# Single replacements in a minibinder against a lipoyl-binding domain-containing protein

The target was a lipoyl-binding domain-containing protein from Bacillaceae, or possibly one domain of it.

Target sequence: MEHDEIITSPYHGIIKEIIIKENAKIDEGEPLFIIQTLTGENKAIKVGIRGSVQSIEVQVGDEVIPGMVLTYVKDESFIV

Starting minibinder sequence: SNRRRNGRRALLYLRYPAIDKESGRVVMRNVLVDPDNASEEDIEKLKQAIRDLEELIEKTDDPELRRIAKRDLEIAKTGLEEVLRRKAQ

Backbone model:
Amino acid sequence: MEHDEIITSPYHGIIKEIIIKENAKIDEGEPLFIIQTLTGENKAIKVGIRGSVQSIEVQVGDEVIPGMVLTYVKDESFIV
Amino acid sequence: SNRRRNGRRALLYLRYPAIDKESGRVVMRNVLVDPDNASEEDIEKLKQAIRDLEELIEKTDDPELRRIAKRDLEIAKTGLEEVLRRKAQ
Repeated sequence: MEHDEIITSPYHGIIKEIIIKENAKIDEGEPLFIIQTLTGENKAIKVGIRGSVQSIEVQVGDEVIPGMVLTYVKDESFIV
Repeated sequence: SNRRRNGRRALLYLRYPAIDKESGRVVMRNVLVDPDNASEEDIEKLKQAIRDLEELIEKTDDPELRRIAKRDLEIAKTGLEEVLRRKAQ
């Protein structure tokens, strides 16, 4: 099994902003995406791991539902 | 599209806890579905995830596990509804 984590949306909404870039390093709690929910709220997507972004599967303006894959992150938390 | 892996649209992924029938222990299971092209097998996997999660919620005495299972149940139900909605189009 690869160490990649599959990062999914917990919300139904529209991708408002993609904060990360492919190959970027991220830390725990760092915002990755902003999703505007159906009620108009903007929600930040954060993860509890440290690592590097492998690929981004969505673009700004895409509709997402809970469980849809946003990105894959190589988990590097236990390295440091 | 250029930013999407293999030109595919985003997939629906659910990793969820379930009671293994044979051992009685809690194990992790997966459902991965293309919601724009879900097969009948994919739909059945989502339905099975819902049944598995409902059983776990009923039987577990671990409040943290119950909370996680309730969250995952809502994800599975929403995913199934969306898959069926897209299939009807």

All structures and binding effects described here were computed, and would need to be confirmed by experiment.

## 1. Mutant L12Q

Leu12, on the binder's first strand, lay against target Ile65 and Gly67 and was replaced with glutamine. The mutant's predicted affinity was far lower than that of the starting sequence, which remained the working design. No binding pose could be assigned with confidence. Glutamine is close to leucine in size but ends in a polar amide, which was probably a poor partner for this nonpolar patch.

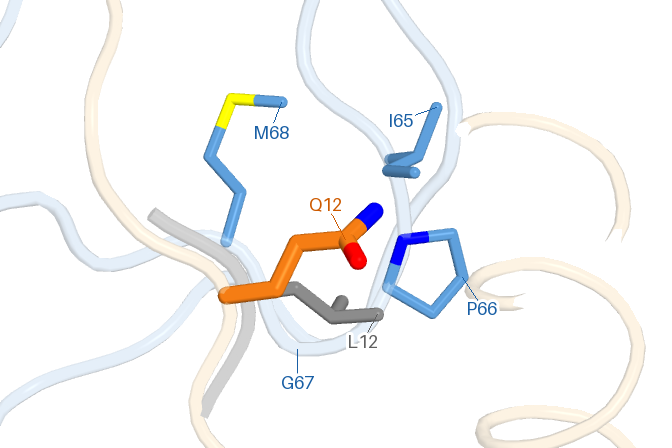
L12Q, with the old side chain in gray, the new one in orange, and target Ile65, Pro66, Gly67 and Met68 in blue. Throughout, dashed lines are the polar contacts of just the one model drawn; the description keeps to bonds found in a majority of the models.

## 2. Mutant Y13E

Glutamate replaced the next strand residue, Tyr13, whose side chain rested on target Ile6 and Thr8 while its backbone hydrogen-bonded to that of target Gly67. With Y13E, the complex was predicted to form less readily, and tyrosine was kept. The mutant could not be placed reliably on the target. A short, charged side chain would be expected to cover Ile6 poorly and to be costly to withdraw from water.

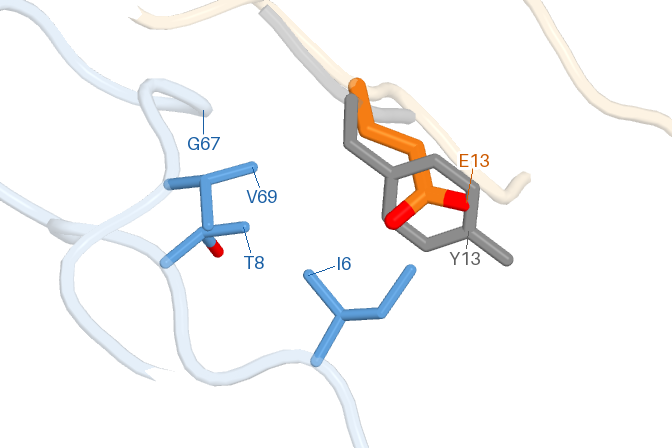
Y13E beside target Ile6, Thr8, Gly67 and Val69.

## 3. Mutant R3L

Arg3, in the binder's N-terminal loop, had no persistent contact with the target and was changed to leucine. In terms of predicted binding, R3L was neither a gain nor a loss, and it was not adopted. Leucine also found no lasting partner, so its hydrophobic surface apparently went unused.

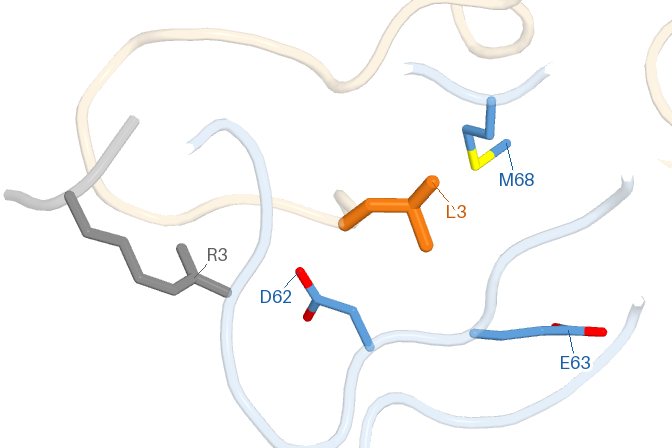
R3L near target Asp62, Glu63 and Met68, with the two binders superimposed.

## 4. Mutant R3Y

The same unengaged loop residue, Arg3, was replaced with tyrosine. The prediction classed R3Y as affinity-preserving, and the working design stayed as it was. Tyr3 did settle against target Glu57. A contact made from a presumably mobile terminus may return little more than it costs to hold that segment still.

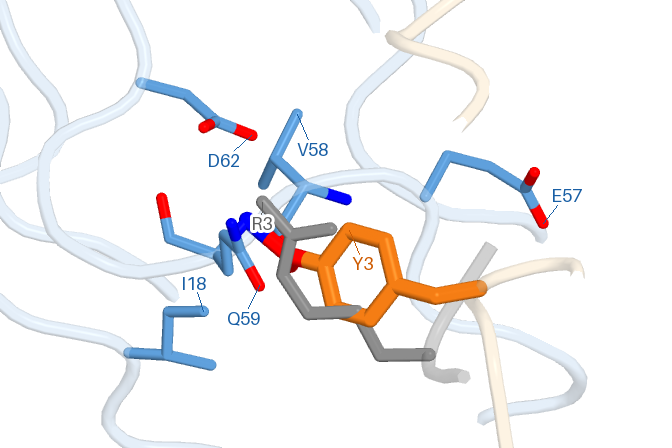
R3Y with target Ile18, Glu57, Val58, Gln59 and Asp62.

## 5. Mutant R5I

Isoleucine replaced binder Arg5, another loop residue without a stable hold on the target. The binder carrying R5I roughly matched the working design in modelled binding and was set aside. Ile5 likewise stayed free of the target, suggesting that the positive charge at this position mattered little.

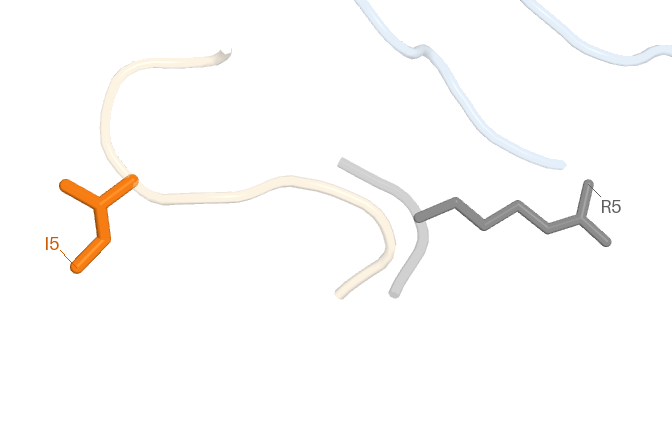
R5I in superimposed binders, with no target residue close enough to be drawn.

## 6. Mutant R5Y

Binder Arg5, which lacked a regular target partner, was next exchanged for tyrosine. The computed comparison with the working design was essentially a tie, and the replacement was not kept. The ring formed no sustained contact, so an aromatic side chain seemed to have no more to offer here than an aliphatic one.

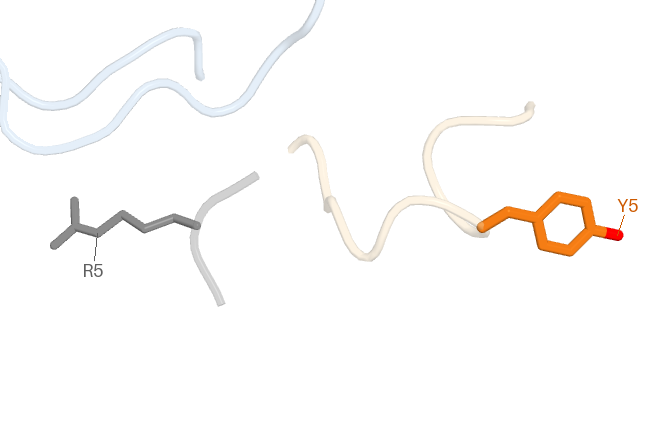
R5Y in superimposed binders, with no target residue within drawing distance.

## 7. Mutant R5P

Proline was introduced at the same loop position, where Arg5 made no consistent target contact. Predicted affinity was higher, and R5P entered the working design. Pro5 did not itself engage the target, but the binder shifted its pose and its Arg8 gained a salt bridge to target Glu57. Unlike isoleucine and tyrosine, proline restricts rotation of the backbone, so it may have helped indirectly by favoring a loop shape suited to binding.

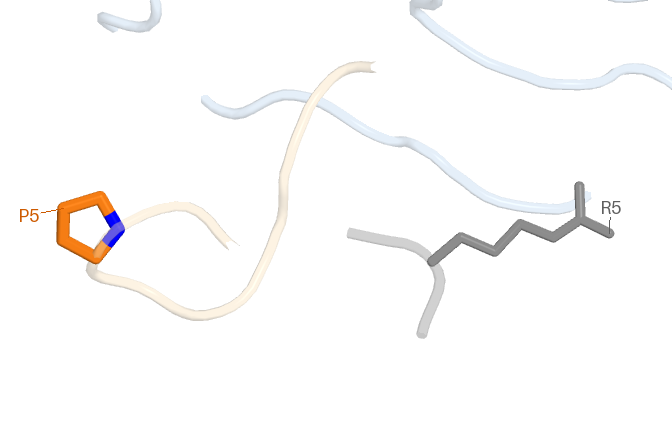
R5P in superimposed binders, with no target residue near enough to appear.

## 8. Mutant L11G

Leu11, on the binder's first strand, shared a backbone hydrogen bond with target Val69 and was replaced with glycine. The complex was expected to form less readily after this replacement, which was dropped. The prediction gave no dependable pose. Glycine has the backbone groups needed for the same bond, but its flexibility probably made the strand less able to hold them in position.

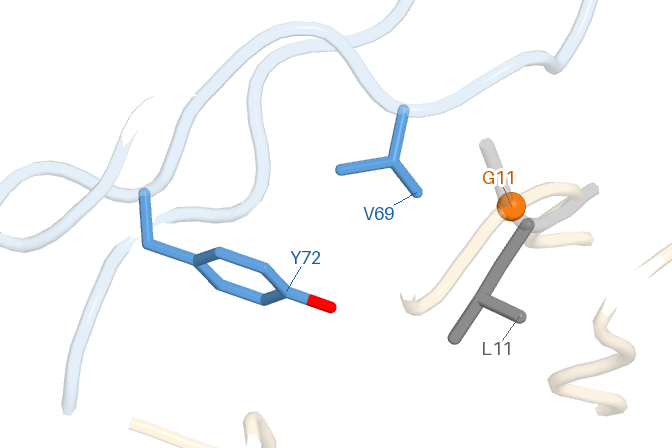
L11G beside target Val69 and Tyr72.

## 9. Mutant L12Y

In the working design, strand residue Leu12 now touched target Ile65, Gly67 and Met68, and it was changed to tyrosine. For predicted binding, L12Y was a step backward, so leucine stayed. Tyr12 retained only the contact with Gly67, and a salt bridge between binder Arg4 and target Asp62 disappeared. The polar hydroxyl may have suited this patch poorly, although this mutant alone could not separate its effect from that of the ring.

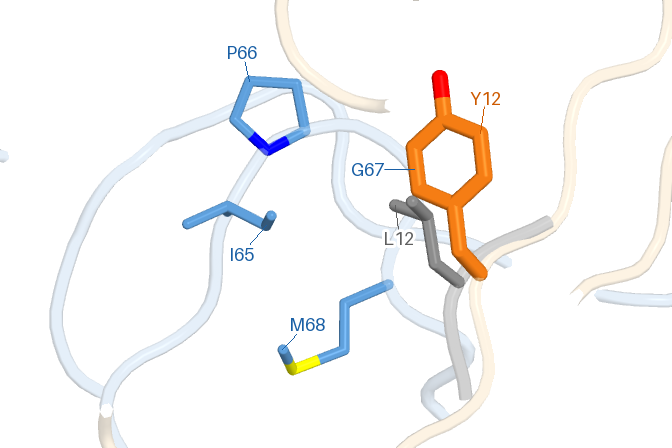
L12Y with target Ile65, Pro66, Gly67 and Met68.

## 10. Mutant G79K

Gly79, in the binder's second helix, only grazed target Ile65 and was replaced with lysine. G79K was computed to be strongly affinity-lowering and was discarded. No trustworthy arrangement of the complex emerged. The absence of a side chain at position 79 probably let the helix approach the target loop closely, leaving little room for a long, charged residue.

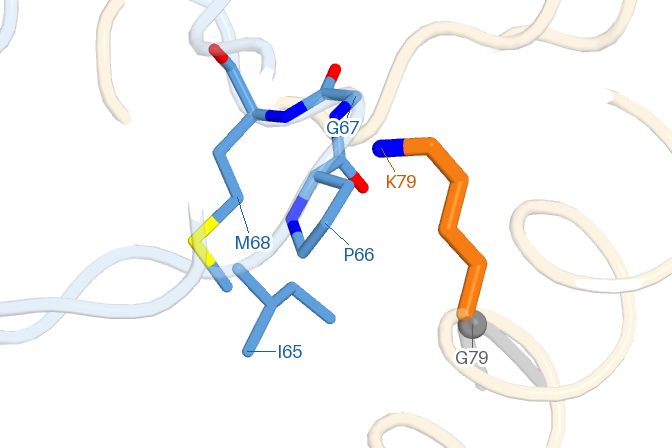
G79K near target Ile65, Pro66, Gly67 and Met68, with the two binders superimposed.

## 11. Mutant L12V

Valine replaced binder Leu12, the strand residue in contact with target Ile65, Gly67 and Met68. The binder carrying L12V fell far short of the working design in predicted binding and was not retained. Its position on the target was uncertain. Valine is nonpolar and well suited to strands, so those properties were evidently insufficient. Its shorter side chain, branched close to the backbone, may have failed to reach across the target loop.

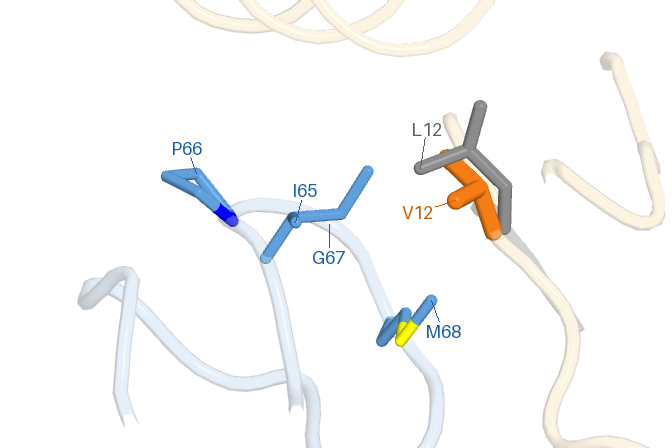
L12V beside the target segment from Ile65 to Met68.

## 12. Mutant Y13L

Binder Tyr13, which covered target Ile6 and Thr8 and bonded through its backbone to Gly67, was changed to leucine. The predicted advantage went to the working design, which kept its tyrosine. Leu13 preserved the same partners and the hydrogen bond, and binder Arg8 gained packing against target Glu57, so the contacts alone did not explain the decline. A broad, flat ring may fit over this target strand more closely than a branched side chain.

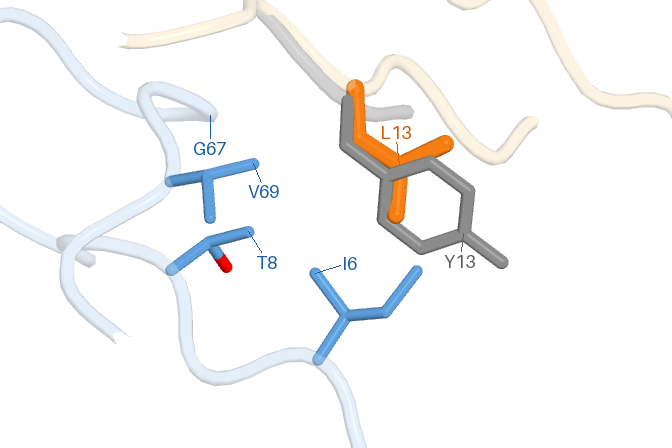
Y13L with target Ile6, Thr8, Gly67 and Val69.

## 13. Mutant R8Y

Arg8, in the binder's N-terminal loop, formed salt bridges with target Glu22 and Glu57 and was replaced with tyrosine. Computed affinity was lower than for the working design, and arginine was retained. Tyr8 merely brushed target Glu57 and Asp62, the pose moved, and binder Arg4 lost its salt bridge to Asp62. This acidic part of the target probably favored a flexible, positively charged side chain over a neutral ring.

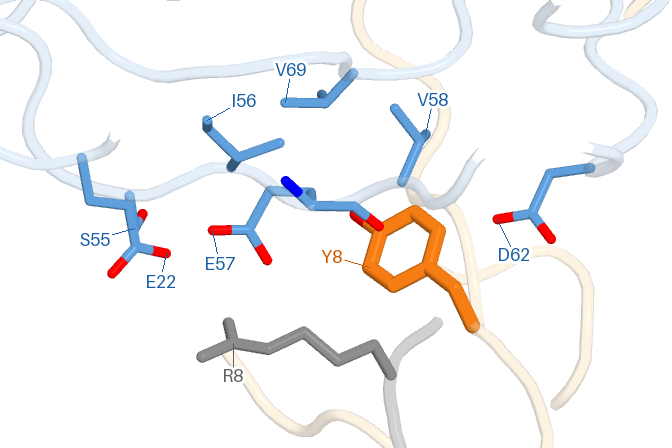
R8Y among target residues including Glu22, Glu57 and Asp62.

## 14. Mutant L11M

Methionine replaced binder Leu11, whose contact with the target was its backbone hydrogen bond to Val69. With L11M, the complex was predicted to form more readily, and the replacement joined R5P in the working design. Met11 kept the hydrogen bond and also packed against Val69. Its unbranched, flexible side chain probably reached a nonpolar surface that leucine had left uncovered. The salt bridge from binder Arg4 to target Asp62 was lost here too, which suggested that it was dispensable.

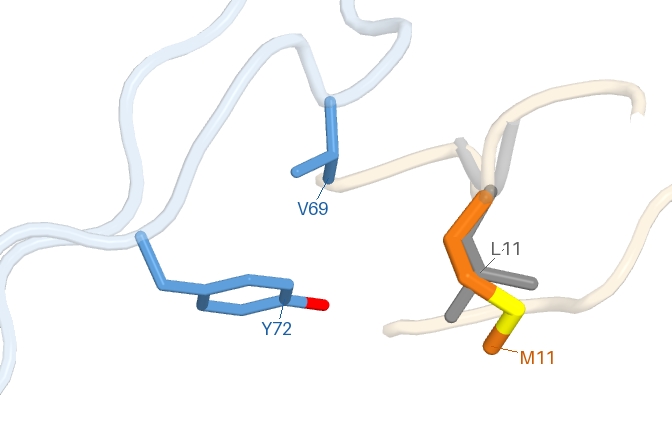
L11M beside target Val69 and Tyr72.

## 15. Mutant Y13F

Binder Tyr13, still lying on target Ile6 and Thr8 with its backbone bonded to Gly67, was replaced with phenylalanine. In modelled binding, Y13F was neither a clear gain nor a clear loss, and tyrosine remained. Phe13 reproduced these contacts, while binder Arg8 picked up a salt bridge to target Glu22. Taken with the glutamate and leucine mutants, this implied that the aromatic ring was the useful feature at position 13 and that the hydroxyl contributed little.

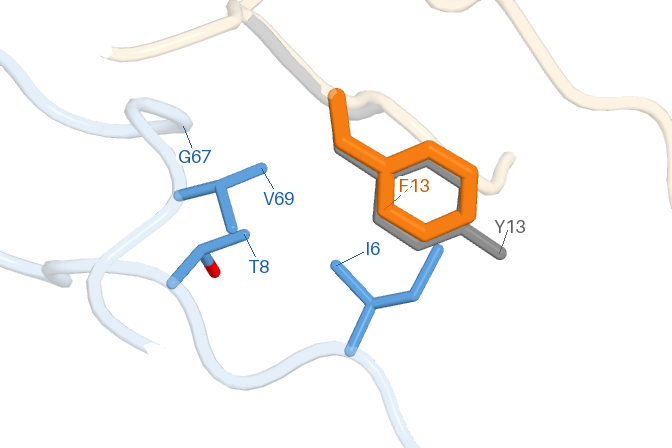
Y13F beside target Ile6, Thr8, Gly67 and Val69.

## 16. Mutant L12N

Binder Leu12, which at this stage rested on target Ile65 and Gly67, was changed to asparagine. The prediction marked L12N as sharply affinity-lowering, and it was not carried forward. The mutant had no well-defined binding pose. Asparagine is both short and polar, and so probably combined the drawbacks of valine and glutamine at this strand position.

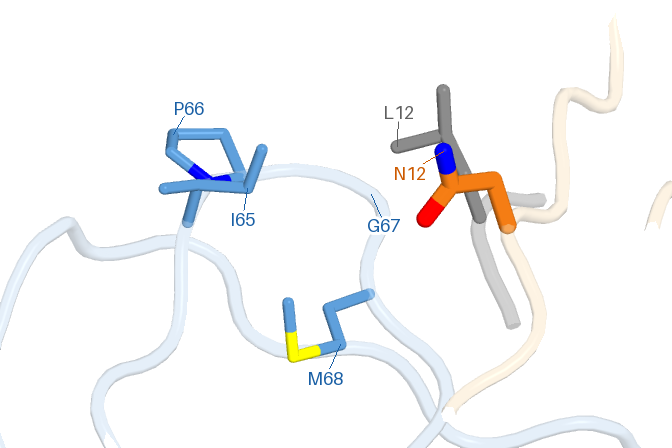
L12N with target Ile65, Pro66, Gly67 and Met68.

## 17. Mutant L12F

Phenylalanine was then substituted for the same Leu12, in contact with target Ile65 and Gly67. The binder carrying L12F outperformed the working design in predicted binding and took its place. Phe12 lay against Gly67 alone, so the gain did not come from additional partners. Glycine leaves the target backbone exposed, and a flat ring may cover such a surface particularly well. Tyrosine had made the same contact yet fared worse, which pointed to its hydroxyl as the liability, although that mutant had been tested before L11M was adopted.

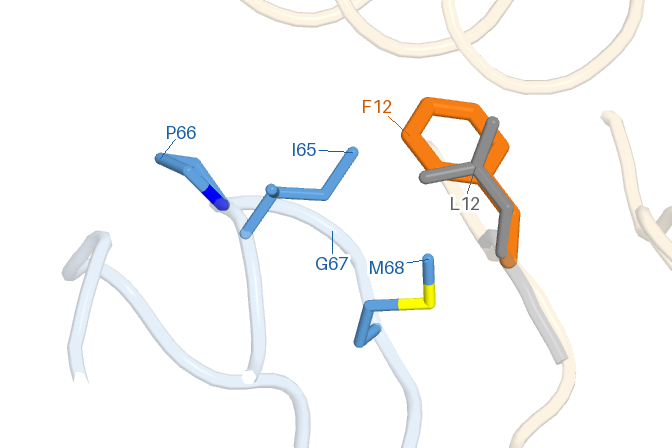
L12F beside the target segment from Ile65 to Met68.

## 18. Mutant R86W

Arg86, in the binder's second helix, made only glancing contact with target Met68 and was replaced with tryptophan. The computed comparison gave a large advantage to the working design, which was left unchanged. Trp86 established no lasting contact, and a hydrogen bond from the backbone of binder Arg3 to target Gln59 was lost. These small changes did not account for the size of the effect. The bulky ring may have disturbed the binder's own packing, or the charge of arginine may have been useful near an acidic target.

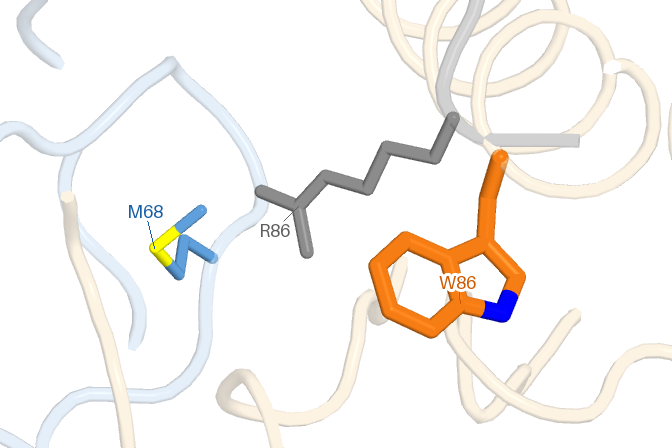
R86W with target Met68.

## 19. Mutant P35L

Pro35, in a binder loop, lay just within reach of target Met68 and was changed to leucine. In terms of predicted binding, P35L was an improvement over the working design, and it was adopted. Leu35 packed against Met68 and the pose shifted. Binder Arg8 gained a hydrogen bond to target Gln59, while the backbone of binder Arg3 lost its bond to that residue. Fuller nonpolar contact with the methionine was a likely source of the gain, though releasing the loop from proline's constraint may also have contributed.

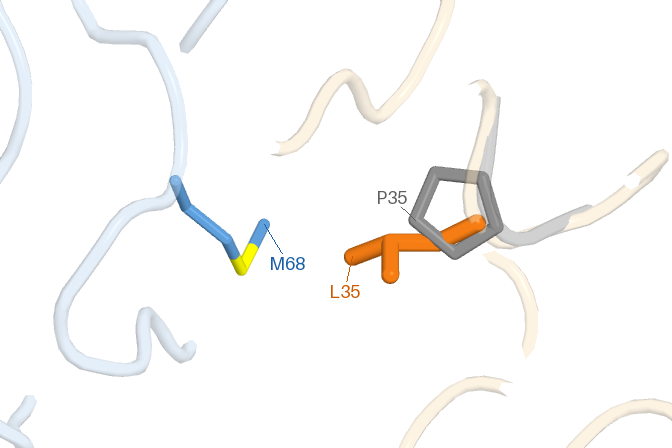
P35L with target Met68.

## Final design and preferences of the target

The best design of the series carried R5P, L11M, L12F and P35L. It was predicted to bind far better than the starting sequence, and its interface was modelled with confidence.

Final sequence: SNRRPNGRRAMFYLRYPAIDKESGRVVMRNVLVDLDNASEEDIEKLKQAIRDLEELIEKTDDPELRRIAKRDLEIAKTGLEEVLRRKAQ

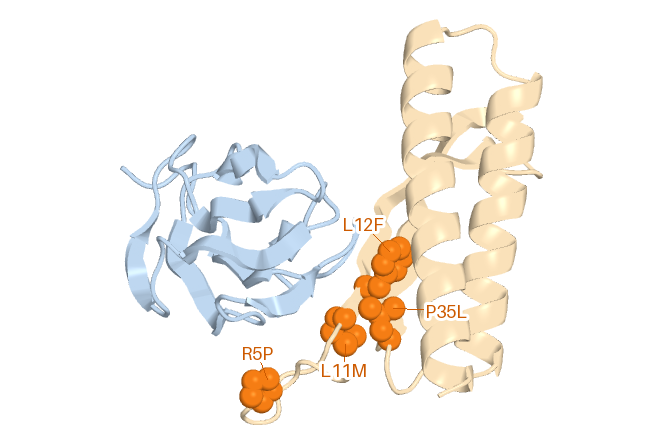
The final complex, with the target in pale blue, the binder in pale orange, and side chains that differ from the start as orange spheres.

The predictions favored a binder that laid its first strand along the target loop from Ile65 to Val69, with backbone hydrogen bonds from binder position 11 to Val69 and from position 13 to Gly67. At position 11, methionine did best of the residues tried, adding nonpolar contact with Val69. Position 12 called for a large, wholly nonpolar side chain over Gly67, with phenylalanine ahead of leucine. Position 13 called for an aromatic ring over target Ile6 and Thr8, and tyrosine and phenylalanine served about equally.

Around this strand, the predictions favored leucine at binder position 35 against target Met68, and arginine at position 8 beside target Glu57 and Gln59. Proline at position 5 helped without a direct contact. The binder's second helix completed the interface, with Ile75 on target Pro66 and with Thr78 and Glu82 on target Ile65, although these positions were not varied.

The replacements to avoid, according to the predictions, were glycine at position 11, short or polar side chains (including tyrosine) at 12, glutamate or leucine at 13, and tyrosine at 8. In the helix, lysine in place of Gly79 and tryptophan in place of Arg86 were both strongly disfavored. Large hydrophobic side chains at positions 3 and 5 brought no predicted benefit, even when one of them reached the target.